# Side-chain changes in an antibody Fv against an F5/8 type C domain

Our target is an F5/8 type C domain-containing protein from Actinomycetes, and the sequence we use may be just one domain of it. The site consists mostly of loops, with exposed aromatic side chains and charges of both signs.

The target sequence: MALGRPTTASTYQSDGYGGCPCTPALATDGRNDTRWASTWADPQWLQVDLGSVRQLGHAQLVWESAYGKAYTIKVSDDGQNWRTAYATSSGDGGVDDFDLSASGRYVRLELTRRGTGYGYSLFHFGVHG

The binder is an antibody Fv, with a heavy chain (HC) and a light chain (LC).

The starting design: VH: QVQLVQSGAEVKKPGASVKVSCKASGYTDTGDEAHWVRQAPGQGLEWMGTIFVTVGDTNYAQKFQGRVSMTRDTSTSTVYMELSSLRYEDTAVYYCARLKEPDEDEEESTEGIILEYWGQGTLVTVSS VL: QSVLTQPASVSGSPGQSITISCTGTSSDVEGLAYVSWYQQHPGKAPKLMIYEVSKRPSGVSSRFSGSKSGNTASLTISGLQAEDEADYYCFSPAGYYTNVFGGGTKLTVL

Predicted starting complex, target first:
Amino acid sequence: MALGRPTTASTYQSDGYGGCPCTPALATDGRNDTRWASTWADPQWLQVDLGSVRQLGHAQLVWESAYGKAYTIKVSDDGQNWRTAYATSSGDGGVDDFDLSASGRYVRLELTRRGTGYGYSLFHFGVHG
Amino acid sequence: QVQLVQSGAEVKKPGASVKVSCKASGYTDTGDEAHWVRQAPGQGLEWMGTIFVTVGDTNYAQKFQGRVSMTRDTSTSTVYMELSSLRYEDTAVYYCARLKEPDEDEEESTEGIILEYWGQGTLVTVSS
Amino acid sequence: QSVLTQPASVSGSPGQSITISCTGTSSDVEGLAYVSWYQQHPGKAPKLMIYEVSKRPSGVSSRFSGSKSGNTASLTISGLQAEDEADYYCFSPAGYYTNVFGGGTKLTVL
């Protein structure tokens, strides 16, 4: 659902290191060798516009080393009014797979606690029905 | 509260290896990374690399690629730095450092890499 | 490439103010906005004095302050005291999971 969809974020690393600029679109391009990476701060967010209201059954996060320890998946029909679909304070990096039971057009990953001192680094953000 | 205790001083010959340990205690939130920094006599601080404790990933300064290995033992809250093919210029004090813990107060965020906690240092002397 | 340049030494008299500069390159270091400063006395481990450009950890004297303008971060010590005589290092995240210290500045209190 998210593949190739418009993706925005709070910040991203624009330098040439590690394949940057590490823009938000690189988290939703279907590749696990490109990444979105934020600046070295909390909080951060990454958001995908699915184009229409969709039923959401599953999400996947594929982290590089700099994972999110605490984060929330929020959904919205209008980009203004948000509902929580998933939350954790115990993220452990690698591949995070989890079920959703929600509908929405906009899917926002809200990241409140970095697992490392580096900016969040995300190879893939997937959303499925 | 937070304390980092390193292994004792070492004397090594050129070509040998050394492994320095750093045990952490007193953390209220286990930081996921440890940094290694060295200081040759009369010189400045030199960042060597990071180990991410949860995932086991490492990132090393280019200068040390191929000679340094950082590992961890989560059951003892201990990280290790091993430097191989030692040279005379590797004589230095080796420090481990860990990040400032997040403030409990929501008014302030912690940004960047902030080395609040330091071990006492381990002198490694390379001599014939 | 050297990322963080500091003067090798600075000096001042008791009661004066001094400033130590830390200059990065513009294209390779976005991390200067996250600079931290460390004080080191002979034979001791470094001590965190300033983080996030200008914040002081608990227990650090308000005589220590930090600022940033352009590509240069600065540590200012007011009301110099004999115990301020030490080496001072800036530090920032840099590049792909890397970090860098400045070359260090020896502060002498005359």

Numbering is sequential along each chain and follows no antibody scheme. Binder residues carry HC or LC, and unprefixed residues belong to the target. Every structure and every shift in binding here is computed, and none is measured. Each trial is compared with the parent sequence, meaning the best design up to that point.

## Alanine in place of HC Glu116

We begin in CDR-H3, with alanine in place of HC Glu116, a residue that has no steady contact with the target. Predicted binding is unchanged, and the parent sequence stays. The alanine makes no lasting contact either, so this position probably contributes little to the interface.

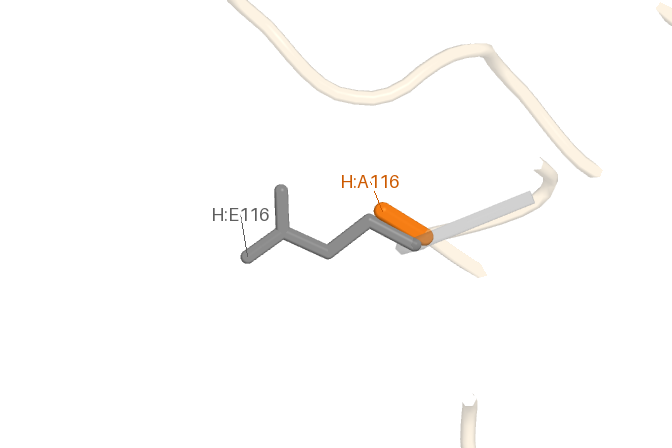
Alanine in place of HC Glu116, with the old side chain gray and the new one orange; target residues would be blue, but none is near enough to draw. In every panel, a dashed line is a polar contact in that particular model; the description keeps to bonds found in a majority of the models.

## Phenylalanine in place of HC Gly31

Now to CDR-H1, where phenylalanine goes in place of HC Gly31. The glycine has no side chain and no steady target contact.

Predicted binding is improved, and this design becomes the parent sequence. The ring lies against the target's Arg114, Thr116 and Gly117, while the backbone of neighboring HC Thr30 gains a hydrogen bond to Lys69. Hydrogen bonds from HC Gly112 to Trp40 and from LC Glu30 to Ser14 disappear. The likely benefit is that a flat, nonpolar side chain covers target surface that glycine leaves bare.

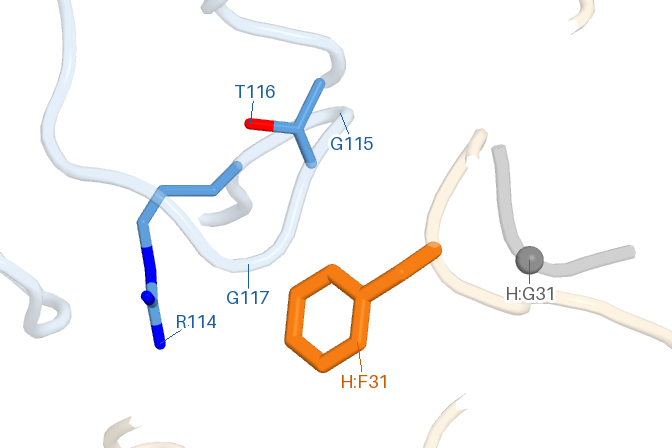
Phenylalanine in place of HC Gly31, with the target's Arg114, Gly115, Thr116 and Gly117.

## Lysine in place of HC Val55

In CDR-H2, HC Val55 rests against the target's Tyr67. We try lysine in its place.

The change is predicted to stabilize the complex, so we carry it forward. The lysine lies along Asp92 and Gly93 and forms a salt bridge with Asp92. Its length and positive charge probably suit this acidic spot, which valine cannot pair with.

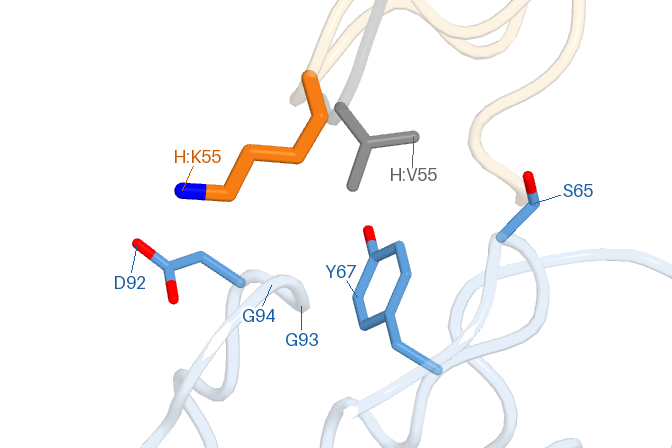
Lysine in place of HC Val55, with the target's Ser65, Tyr67, Asp92, Gly93 and Gly94.

## Arginine in place of LC Glu30

LC Glu30, in CDR-L1, touches the target's Asp15, putting like charges close together. What happens with arginine in its place?

Predicted binding stays about level, and we keep the glutamate. The arginine does form a salt bridge with Asp15 and leans on Tyr17, and the backbone of LC Gly95 gains a hydrogen bond to Tyr17. These contacts look favorable and do not explain the flat result. Perhaps water screens this charge pair enough that it matters little.

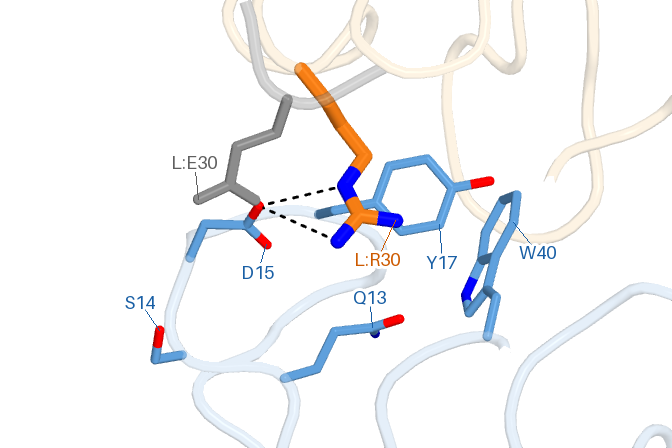
Arginine in place of LC Glu30, with the target's Gln13, Ser14, Asp15, Tyr17 and Trp40.

## Lysine in place of LC Tyr34, tyrosine in place of LC Asn99

This trial combines lysine in place of LC Tyr34 with tyrosine in place of LC Asn99. The original tyrosine sits against the target's Trp40, and the asparagine hydrogen-bonds to Tyr118.

Together they leave predicted binding essentially unchanged, and neither is kept. Each newcomer takes over the old role, with the lysine against Trp40 and the tyrosine bonded to Tyr118. That may explain the tolerance, although opposing effects could also cancel.

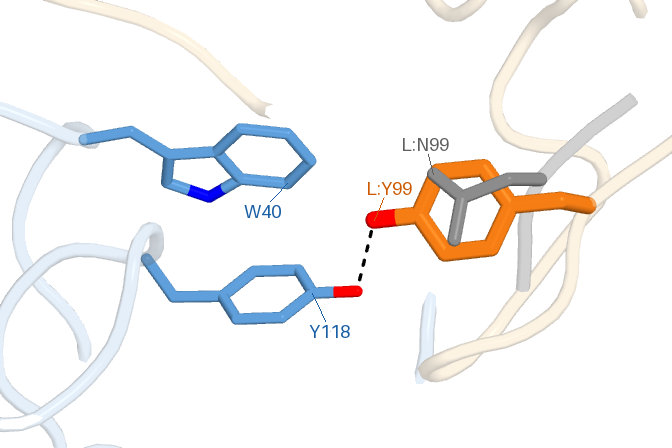
Tyrosine in place of LC Asn99, with the target's Trp40 and Tyr118.

## Valine in place of LC Tyr34

We stay with LC Tyr34 and its contact with Trp40, this time putting valine in its place.

Predicted binding is reduced, so the tyrosine remains. Valine only grazes Trp40. The heavy chain's contacts also shift, gaining at Tyr118 and Trp40 but losing at Arg113, Arg114 and Tyr67. Since tyrosine and lysine both reach the tryptophan, the likely requirement here is length.

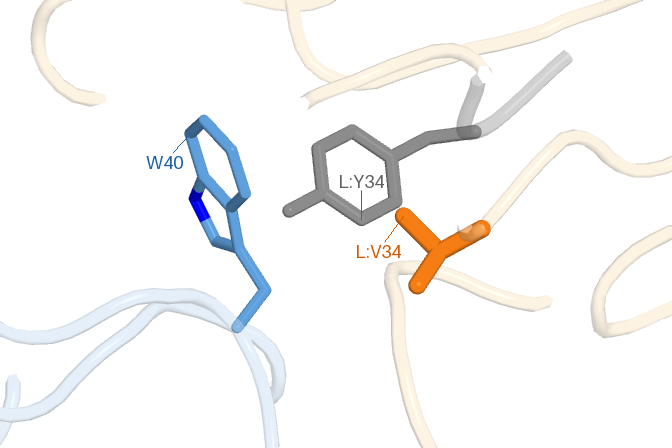
Valine in place of LC Tyr34, with the target's Trp40.

## Glutamate in place of HC Asp29

Back in CDR-H1, HC Asp29 makes a salt bridge with the target's Arg113. Glutamate in its place keeps the charge and adds a methylene group.

There is no appreciable change in predicted binding, and the aspartate stays. The glutamate loses the bridge and merely brushes Lys69. Either the bridge is worth little, or a negative charge near these basic residues serves about as well.

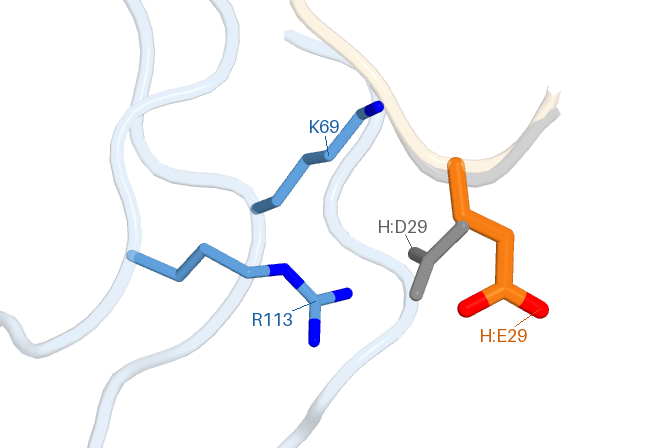
Glutamate in place of HC Asp29, with the target's Lys69 and Arg113.

## Asparagine in place of HC Phe52, leucine in place of LC Tyr97

Here we put asparagine in place of HC Phe52 and leucine in place of LC Tyr97. The phenylalanine contacts the target's Ser65, Thr116 and Tyr118. The tyrosine lies against Glu64, Ser65, Ala66 and Tyr118, hydrogen-bonding to Glu64 and the Ala66 backbone.

The pair is predicted to destabilize the complex severely and is discarded. The binder can no longer be placed on the target with confidence, so we cannot describe new contacts. Both rings normally meet Ser65 and Tyr118, and removing them plausibly hollows out the center of the interface. We cannot say which loss matters more.

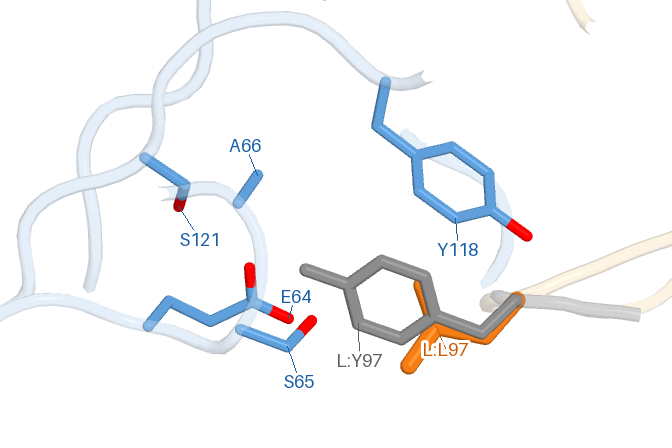
Leucine in place of LC Tyr97, with the target's Glu64, Ser65, Ala66, Tyr118 and Ser121.

## Glycine in place of HC Ser109

Next comes glycine in place of HC Ser109, a CDR-H3 residue that touches the target's Asp42 and hydrogen-bonds to its backbone.

Predicted binding hardly moves, and the parent sequence stands. Glycine holds no steady contact, which suggests that the serine's interaction adds little.

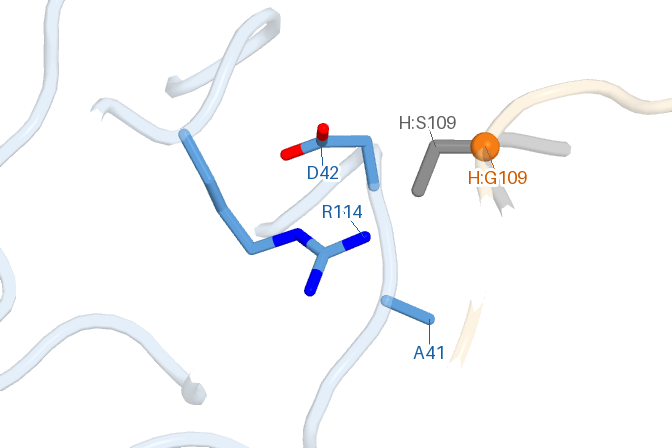
Glycine in place of HC Ser109, with the target's Ala41, Asp42 and Arg114.

## Glutamate in place of HC Asp32, aspartate in place of LC Tyr96

We now pair glutamate in place of HC Asp32 with aspartate in place of LC Tyr96. HC Asp32 touches and hydrogen-bonds to the target's Tyr67, and its backbone bonds to that of Gly115. LC Tyr96 lies against Gly18 and Glu64, with a hydrogen bond to the latter.

Predicted binding is sharply reduced, and both changes are dropped. The glutamate retains Tyr67 but loses the Gly115 bond. The aspartate still touches Gly18 and gains a salt bridge with Arg35, but gives up Glu64. HC Thr54 also loses contacts with Tyr67 and Asp92. An acid may be unwelcome near Glu64, or the longer side chain may displace CDR-H1; this trial cannot separate those explanations.

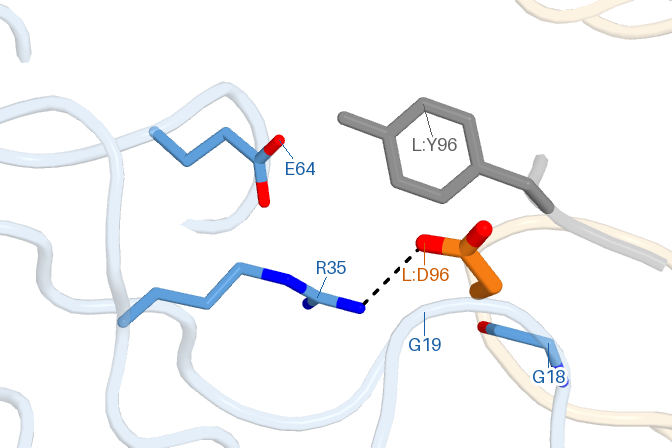
Aspartate in place of LC Tyr96, with the target's Gly18, Gly19, Arg35 and Glu64.

## Tryptophan in place of HC Phe31, aspartate in place of HC Thr110

This trial puts tryptophan in place of HC Phe31 and aspartate in place of HC Thr110. The phenylalanine covers the target's Arg114, Thr116 and Gly117, and the threonine's backbone hydrogen-bonds to Arg114.

The combination is predicted to destabilize the complex, so we leave it behind. Tryptophan keeps the ring contacts and adds Gly115, while aspartate preserves the backbone bond. The contacts offer no explanation, and neither change can be singled out.

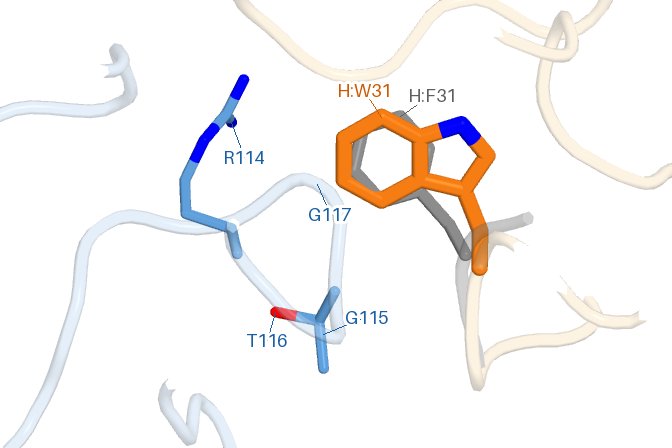
Tryptophan in place of HC Phe31, with the target's Arg114, Gly115, Thr116 and Gly117.

## Leucine in place of HC Glu104 and of HC Ile113

Within CDR-H3, we put leucine in place of both HC Glu104 and HC Ile113. The glutamate has no steady target contact, whereas the isoleucine rests against Trp40, Gly117 and Tyr118.

Predicted binding is improved, giving us a new parent sequence. HC Leu104 settles against Arg113, but HC Leu113 only skims Trp40 and Tyr118. The loop's other contacts rearrange: HC Ser109 gains a backbone bond with Asp42, HC Thr110 loses its bond to Arg114, and HC Glu111 leaves Trp40 and Ala41. Nonpolar contact with the arginine's aliphatic stem may help, as may a better-seated loop, but the credit belongs to the pair.

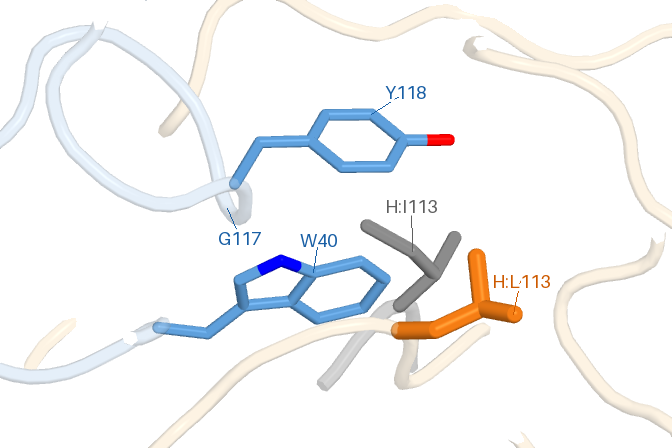
Leucine in place of HC Ile113, with the target's Trp40, Gly117 and Tyr118.

## Aspartate in place of LC Pro93

In CDR-L3, LC Pro93 sits against the target's Trp40. We try aspartate in its place.

The result is a large reduction in predicted binding, and proline stays. Aspartate still touches Trp40, while heavy-chain contacts shift, including the loss of HC Leu104 against Arg113. A carboxylate probably pays heavily for shedding water beside the indole ring, and the loop may also miss proline's rigidity.

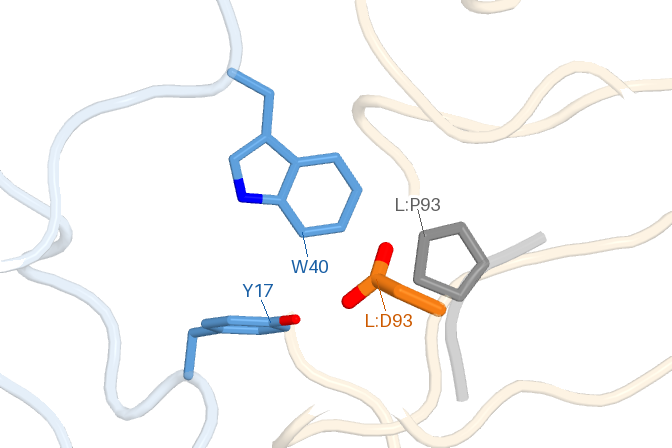
Aspartate in place of LC Pro93, with the target's Tyr17 and Trp40.

## Glycine in place of HC Phe31

Glycine in place of HC Phe31 restores the starting residue, removing the ring that lies against the target's Arg114, Thr116 and Gly117.

Predicted binding is reduced, so we retain phenylalanine. Glycine scarcely meets Gly115 and Thr116. HC Thr30 loses its backbone bond to Lys69, although HC Asp29 gains a salt bridge there. This mirrors the earlier trial and supports the inference that the ring helps, even with CDR-H3 altered.

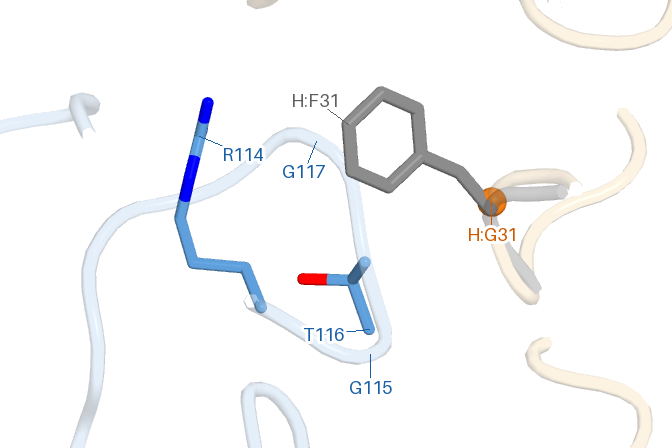
Glycine in place of HC Phe31, with the target's Arg114, Gly115, Thr116 and Gly117.

## The resulting design and its site

The best design overall has phenylalanine in place of HC Gly31, lysine in place of HC Val55, and leucine in place of both HC Glu104 and HC Ile113. Its predicted binding is greatly improved over the start, and its interface is modelled with confidence.

The final sequence: VH: QVQLVQSGAEVKKPGASVKVSCKASGYTDTFDEAHWVRQAPGQGLEWMGTIFVTKGDTNYAQKFQGRVSMTRDTSTSTVYMELSSLRYEDTAVYYCARLKEPDLDEEESTEGLILEYWGQGTLVTVSS VL: QSVLTQPASVSGSPGQSITISCTGTSSDVEGLAYVSWYQQHPGKAPKLMIYEVSKRPSGVSSRFSGSKSGNTASLTISGLQAEDEADYYCFSPAGYYTNVFGGGTKLTVL

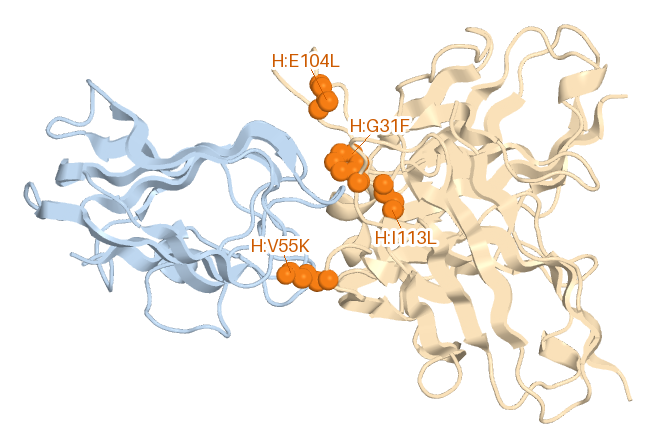
The whole final complex, with the target pale blue, the binder pale orange and the side chains that differ from the start as orange spheres.

So what does this target want? The predictions favor aromatic cover across its loops: HC Phe31 over Arg114, Thr116 and Gly117, and HC Phe52 with LC Tyr97 around Ser65 and Tyr118. At Trp40, they favor proline at LC 93 and a long side chain at LC 34. They also favor lysine at HC 55, facing Asp92, and the leucine pair in CDR-H3, with HC Leu104 against Arg113. Keeping HC Asp32 at Tyr67 and LC Tyr96 at Glu64 looks prudent, though they are tested only together.

The predictions argue against placing an acid at LC 93, shortening LC 34 to valine, removing the ring at HC 31, or replacing HC Phe52 and LC Tyr97 together with smaller residues. They give little reason to pursue every possible salt bridge, since the one at Asp92 accompanies a predicted gain while the one at Asp15 does not.